Mutating a minibinder against a phage protein

The target is a phage protein from bacteria.

Target sequence: MHNNNEFNKKLKDFIGSDKRMALVKGYVNEYKLTTVLRALNNSDYTKGTIHTRSIGNLKQIVDNRIIPKNITQNTIFKLSNLTLEVNLYERNTIYHGDFAIYYPVESALIIETDTPRLINHINNNPVQKIFIITTNDWSFNTLELEKIVDETIIYDLKQEDPKQYEILYKNKHGKLPY

Starting binder sequence: DMTKYDFVVFIIDYFMAKGWSLEETLAIVKEFLSLAAGKSDEEARKVALRVFEKQGVTGIDAALRQR

A model of the two together, with the target as the first chain:
């Protein structure tokens, strides 16, 4: 199995750069978030907030032996070298620490009345690095976010896992946006 | 305690994460809203569970409790 050396390099380069805000997208759910967390764990950053609408998606990706069973607003937990705080539904202006992760973002972009709330929260967040991470965006455009970020970093499924890409391509009758 | 809005948010983020298309996911949202119309939030939970079982989804009750 190929590791995505280009994806990992782009994440590392972004973390080391002066750029503040990245959209992380691609046709694979789990690997994008876990790779971002791994890249942050290997950096000088130690504290961040996960802004989420879905504790369930978060628990499916992070080992359930590490993540607390009972996550609520402002729950703090440790993941290796990182200290992470949970903020639900962008409900408060938690702007602490070195970085922020917004994951998932699909419902906020699909429910049009929620989109200004998400974008406003992101734009007001003064932390050093912001990662906006999709779950699976093959049928879903992210133009509203692309307009506000400094960089869009793509996990290129075709390059990294050609067999899985071909299955998806056939299942979608060649109608993939990238 | 989940409102109907919270169920819609959950449906979108859950099924999109599973790789369902926007079109397929919105069809589930529309079915949920139609069946839950005029019902309490507690009855809407039962509607959501039935809609998900119809789609062959298992373990959804535990995922809903994590909201």
């Amino acid at each position: 199995m190929h590791n995505n050396n280009e994806f990992n390099k782009k994440l590392k380069d972004f973390i080391g750069s002066d750029k503040r805000m990245a959209l992380v997208k691609g046709y694979v759910n789990e690997y994008k978030l876990t790779t971002v967390l791994r890249a942050l764990n290997n950096s000088d950053y130690t504290k961040g907030t996960i802004h989420t609408r879905s504790i369930g998606n978060l628990k499916q990706i992070v080992d359930n032996r590490i993540i607390p069973k009972n996550i609520t607003q402002n729950t703090i937990f440790k993941l290796s070298n990182l200290t992470l705080e949970v903020n639900l539904y962008e409900r408060n202006t938690i702007y602490h620490g070195d970085f922020a992760i917004y994951y998932p973002v699909e419902s906020a972009l699909i429910i049009e009345t929620d989109t200004p709330r998400l974008i406003n929260h992101i734009n007001n967040n003064p932390v050093q690095k912001i990662f906006i991470i999709t779950t699976n965006d093959w049928s879903f455009n992210t133009l509203e976010l692309e307009k506000i970020v400094d960089e869009t970093i793509i996990y290129d499924l075709k390059q990294e896992d050609p067999k899985q890409y071909e299955i998806l391509y056939k299942n979608k009758h060649g109608k993939l946006p990238y | 305690d989940m409102t109907k809005y919270d169920f819609v948010v959950f449906i979108i983020d859950y099924f999109m994460a599973k790789g369902w298309s926007l079109e397929e996911t919105l069809a589930i949202v529309k079915e949920f809203l139609s069946l839950a119309a005029g019902k309490s939030d507690e009855e809407a939970r039962k509607v959501a569970l039935r809609v998900f079982e119809k789609q062959g989804v298992t373990g959804i009750d535990a995922a809903l409790r994590q909201r």

The structures and binding effects described here may be plausible, but all are computed and none is measured.

Trial 1. Q: What is the expected binding outcome of A17R+L22Y relative to the template, the best design so far and for now the starting binder? A: Likely much impaired. In the template, binder Ala17 rests against target Thr135, while binder Leu22 lies against target Ile110 and Ser139 and hydrogen bonds to that serine through its backbone. The variant cannot be placed reliably on the target. Both replacements are larger and more polar and may fit poorly, but the blame cannot be assigned to either alone.

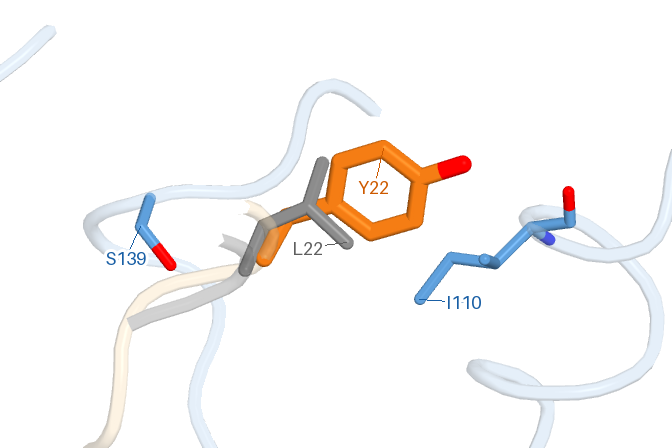
L22Y overlaid on the template's pose, with the old side chain gray, the new one orange, and target Ile110 and Ser139 blue. In every panel, a dashed line is a polar contact in that particular model; the discussion ignores those that don't recur across predictions.

Trial 2. Q: Is the V8W variant predicted to hold onto the target as well as the template does? A: No, far less well. Val8, in the binder's first helix, only grazes target Ile111, and with tryptophan there no convincing complex emerges. The large ring may crowd the interface or disturb the binder's own packing, so a light contact need not mean spare room.

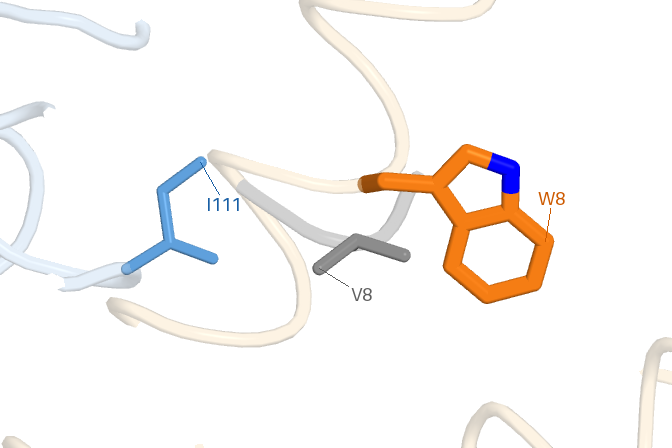
V8W beside target Ile111.

Trial 3. Q: Does D13N+R67V show enhanced predicted affinity over the template? A: No, greatly diminished. Binder Asp13 sits against target Pro104 and hydrogen bonds to both the side chain and backbone of target Ser107. Arg67, the binder's last residue, touches and hydrogen bonds to target Tyr89. The variant's binding position is uncertain. Asparagine swaps an acceptor oxygen for a donor group, and valine's side chain cannot hydrogen bond, so either mutation could be responsible.

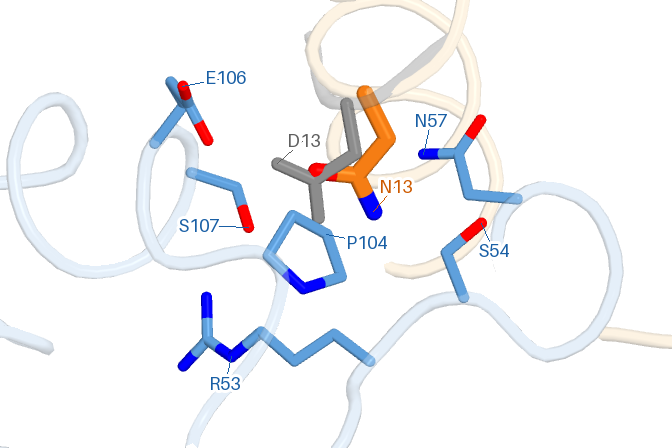
D13N overlaid on the template's pose, near target Pro104, Glu106 and Ser107.

Trial 4. Q: How is I12E expected to bind relative to the template? A: Likely far more weakly. Ile12, in the binder's first helix, nestles among target Glu106, Ser107, Ile110 and Ile111. The glutamate variant has no dependable docked structure. It probably suffers from putting a charge against two hydrophobic side chains, with the target's own negative Glu106 nearby.

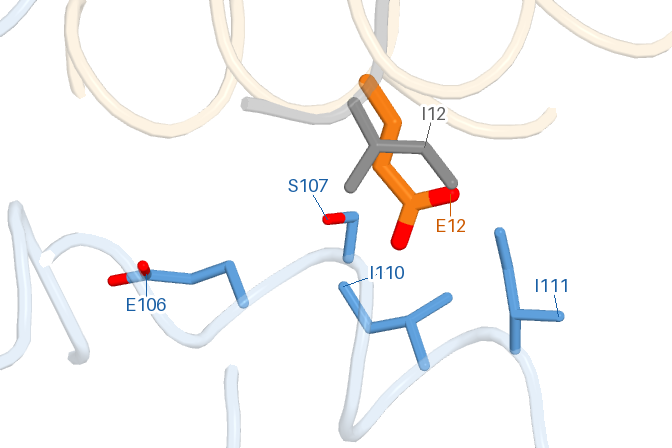
I12E overlaid on the template's pose, among target Glu106, Ser107, Ile110 and Ile111.

Trial 5. Q: Does the G19M variant still hold on as well in the prediction? A: No, its hold is much weaker. Binder Gly19 lies in the loop after the first helix, where its backbone hydrogen bonds to target Trp138. With methionine, the binder finds no clear seat on the target. Glycine allows backbone angles that other residues resist, so the mutation may distort this turn.

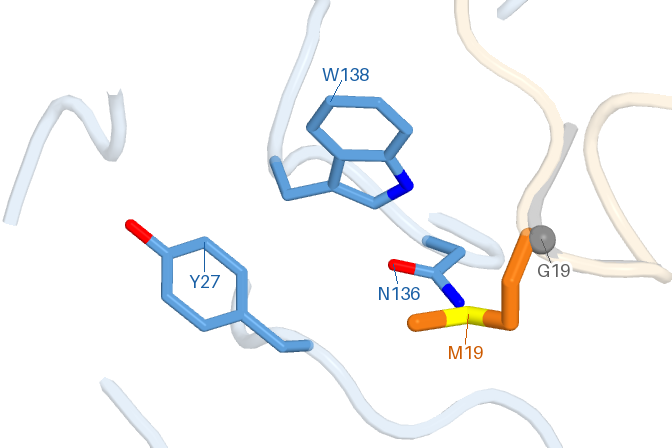
G19M overlaid on the template's pose, near target Tyr27, Asn136 and Trp138.

Trial 6. Q: Does V9S enhance the computed affinity over the template? A: No, it sharply diminishes it. Binder Val9, on the first helix, leans on target Arg53 and Tyr89. The serine variant's placement is too doubtful to supply new contacts. Being smaller and polar, serine probably covers the arginine's hydrocarbon stem and the tyrosine ring less well.

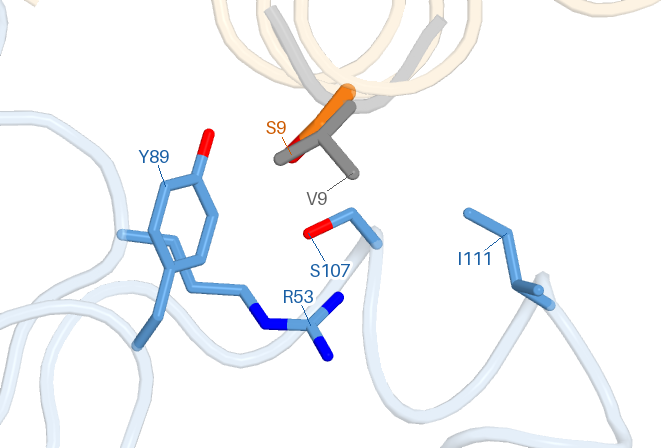
V9S overlaid on the template's pose, near target Arg53, Tyr89, Ser107 and Ile111.

Trial 7. Q: What is the expected effect of D13L on binding, relative to the template? A: Likely a severe impairment. Leucine resembles binder Asp13 in size but cannot make its hydrogen bonds to target Ser107, and no trustworthy complex results. The mutation also removes a negative charge close to target Glu106, so the polar bonds appear to be worth more than any relief from repulsion.

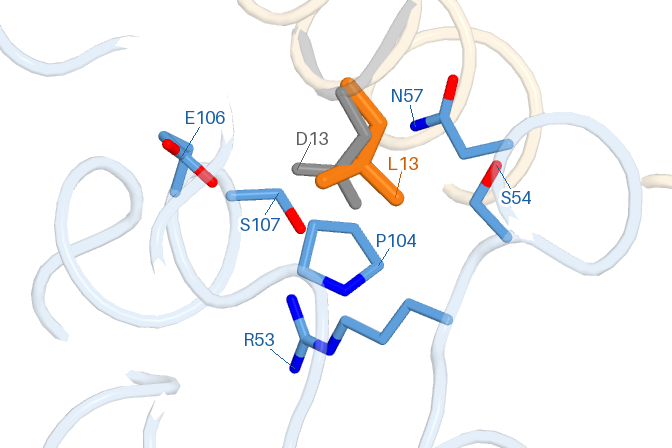
D13L overlaid on the template's pose, near target Pro104, Glu106 and Ser107.

Trial 8. Q: Is the W20L variant expected to grip the target as well as the template does? A: No, much less well. Binder Trp20, in the loop, only brushes target Trp138 and Ser139, yet leucine leaves the binding arrangement unresolved. Such faint contacts do not explain the loss, though the ring may help shape the binder's loop.

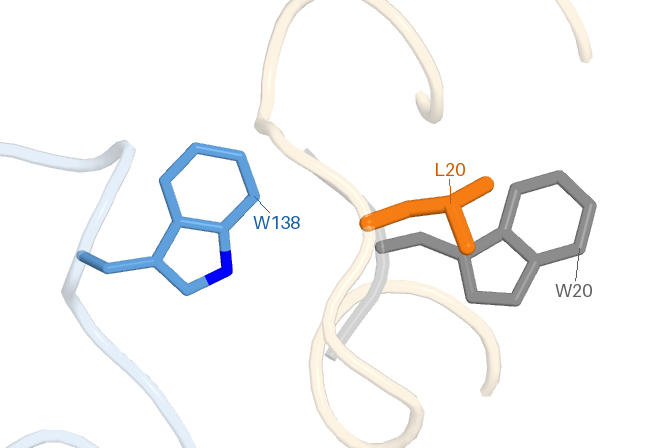
W20L overlaid on the template's pose, beside target Trp138.

Trial 9. Q: Does the A17I variant show enhanced modelled affinity over the template? A: Yes, enhanced. Binder Ala17 touches only target Thr135, whereas isoleucine also reaches target Ile61 and Tyr103, and its backbone hydrogen bonds to target Asn29. The larger hydrophobic side chain seems to fill space that alanine leaves empty. Elsewhere, binder Phe10 and Met16 gain backbone hydrogen bonds to target Asn57 and Asn136, respectively. Binder Val9 loses contact with target Tyr89, binder Ile12 parts from target Glu106, and binder Asp13 gives up its backbone bond to Asn57. A17I is carried forward in the new template.

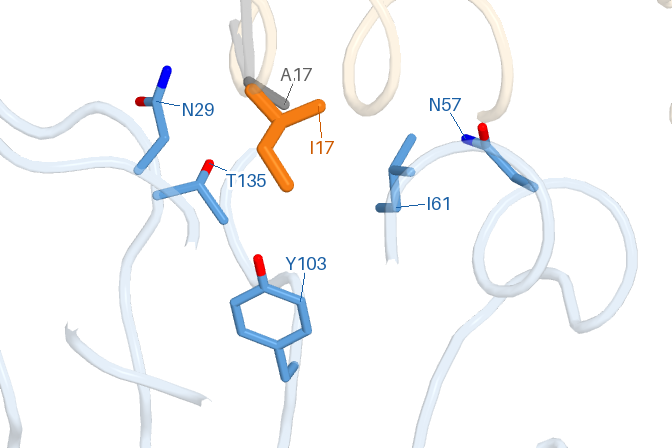
A17I among target Asn29, Ile61, Tyr103 and Thr135.

Trial 10. Q: What binding outcome is expected for I60V relative to the template? A: Likely comparable. Ile60, in the binder's fourth helix, rests against target Gln60, and the shorter valine does too, which suggests the extra carbon is dispensable. A backbone hydrogen bond that binder Gly19 makes to target Lys172 in this template disappears at no evident cost. The template keeps isoleucine.

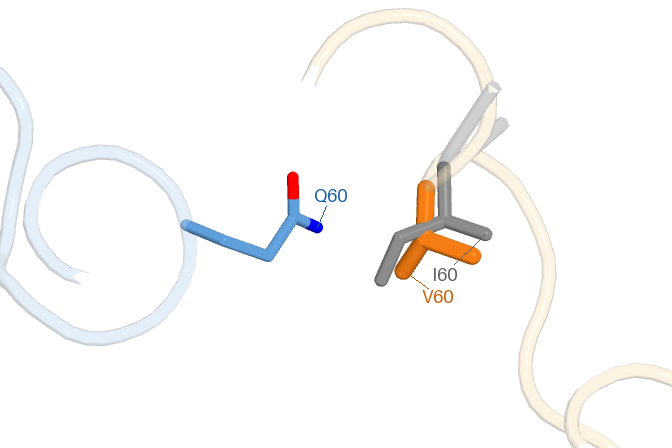
I60V beside target Gln60.

Trial 11. Q: Is the W20Y variant predicted to hold on as well as the template? A: No, far less well. The backbone of binder Trp20 hydrogen bonds to target Asn136 in this template, whereas tyrosine loses that bond and merely skims target Ser139. Binder Met16 also slips off target Ile110, binder Ile17 loses its bond to target Asn29, and binder Ala63 leaves target Gln60. These scattered losses suggest a shift in how the whole binder sits.

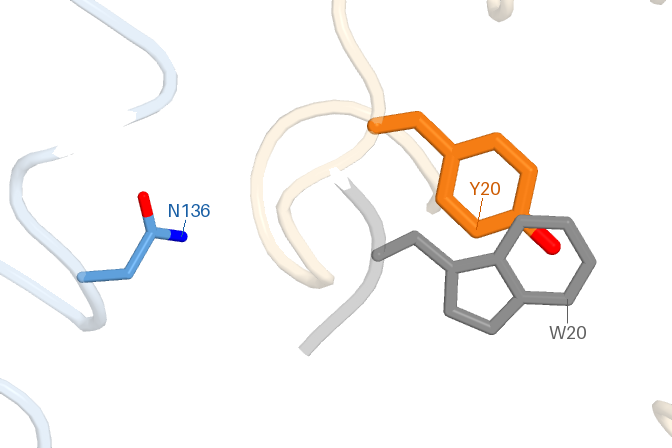
W20Y beside target Asn136.

Trial 12. Q: Does Y5R show enhanced predicted affinity over the template? A: No, comparable. Binder Tyr5, early in the first helix, lies against target Ile111 and hydrogen bonds to target Asp114. Arginine instead forms salt bridges with target Glu90 and Asp114, but comes close to the target's positive Arg53. Repulsion and lost packing may cancel the new attraction, and the template is unchanged.

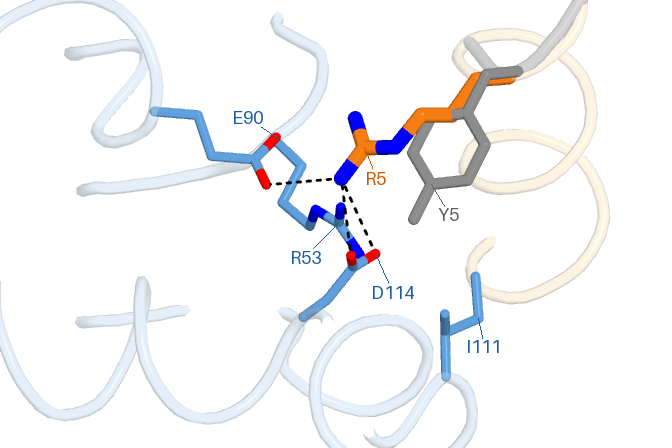
Y5R among target Arg53, Glu90, Ile111 and Asp114.

Trial 13. Q: How is S21A expected to bind compared with the template? A: Likely about the same. Serine and alanine at this binder loop position both make only glancing contact with target Trp138 and Ser139. The hydroxyl therefore seems to contribute little, and the mutation is not carried forward.

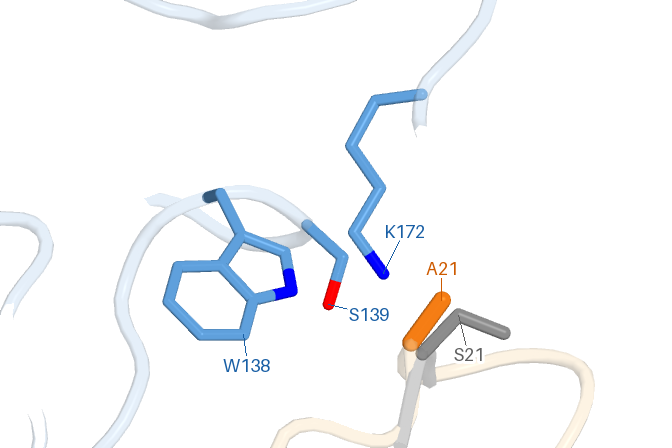
S21A near target Trp138, Ser139 and Lys172.

Trial 14. Q: Does the Y14F variant keep the template's predicted hold on the target? A: No, it holds on much less well. Binder Tyr14, in the first helix, presses against target Ile61, and the phenylalanine variant cannot be docked with any certainty. Only a hydroxyl is removed, and it makes no hydrogen bond to the target in the template, so the contacts leave this result unexplained.

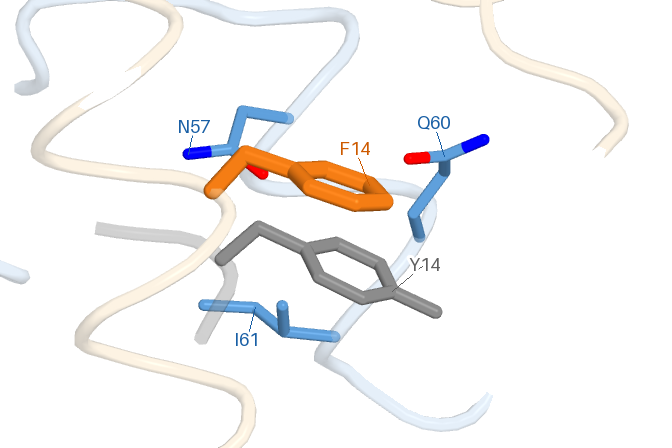
Y14F near target Asn57, Gln60 and Ile61.

Trial 15. Q: Does W20Y+A63G show enhanced computed affinity over the template? A: Yes, enhanced. Binder Tyr20 now retains the backbone hydrogen bond to target Asn136. In the fourth helix, binder Ala63 sits against target Gly56 and Gln60, while glycine only brushes these and target Asn57. Binder Phe10 gains contact with Gly56. Since W20Y alone fares badly on the same template, A63G accounts for the rescue, perhaps because losing a methyl group lets the binder settle differently. A63G is untested alone, so whether tyrosine adds anything is unknown. Both mutations enter the template.

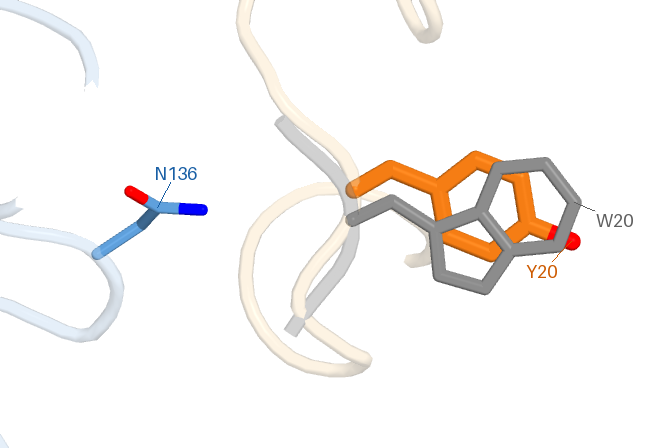
W20Y, as part of W20Y+A63G, beside target Asn136.

Trial 16. Q: What is the expected binding outcome of Y5K relative to the template? A: Likely comparable. Binder Tyr5 contacts target Ile111 and Asp114 and hydrogen bonds to the latter. Lysine trades this for a salt bridge to Asp114, with its charge near target Arg53. As with arginine, the gains and costs appear to balance, and tyrosine stays.

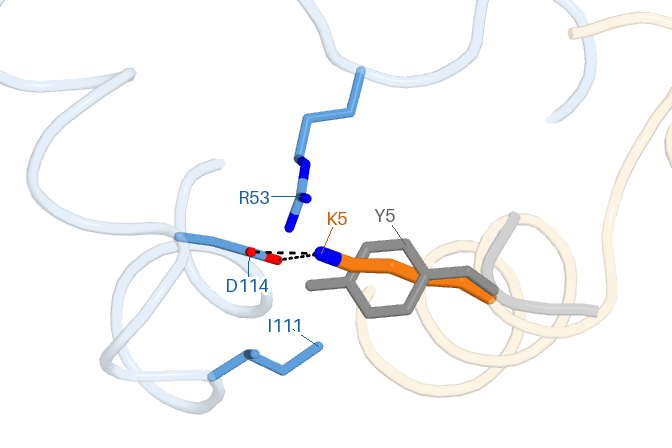
Y5K among target Arg53, Ile111 and Asp114.

The best design overall carries A17I+W20Y+A63G. It is predicted to bind far better than the starting binder, and its interface is modelled with confidence.

Final binder sequence: DMTKYDFVVFIIDYFMIKGYSLEETLAIVKEFLSLAAGKSDEEARKVALRVFEKQGVTGIDAGLRQR

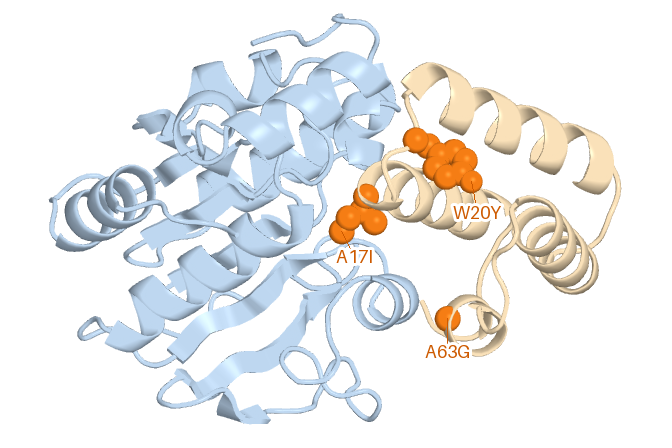
The final complex, with the target pale blue, the binder pale orange and the side chains changed by A17I+W20Y+A63G as orange spheres.

What does this target want from a binder? The predictions favor a first helix with a largely hydrophobic face around a polar anchor. Binder Val9 meets target Arg53, binder Ile12 and Met16 cover the target's Ile110 and Ile111 patch, and binder Phe10 and Tyr14 lie along target Gly56, Asn57 and Ile61. At binder position 17, isoleucine is favored over alanine and spans target Ile61 and Thr135. The anchor is binder Asp13, hydrogen bonded to target Ser107. Binder position 5 accepts tyrosine, arginine or lysine, each of which pairs with target Asp114.

Beyond that helix, binder Gly19, Tyr20 and Leu22 offer backbone hydrogen bonds, and the binder's tail, Gln66 and Arg67, bonds along target Ser54 to Gly56. Tyrosine at binder position 20 is favored only alongside glycine at 63, while positions 21 and 60 tolerate a small trim. The predictions argue against serine at binder position 9, glutamate at 12, leucine at 13 or 20, bulky replacements for Val8 or Gly19, and removing the hydroxyl of Tyr14.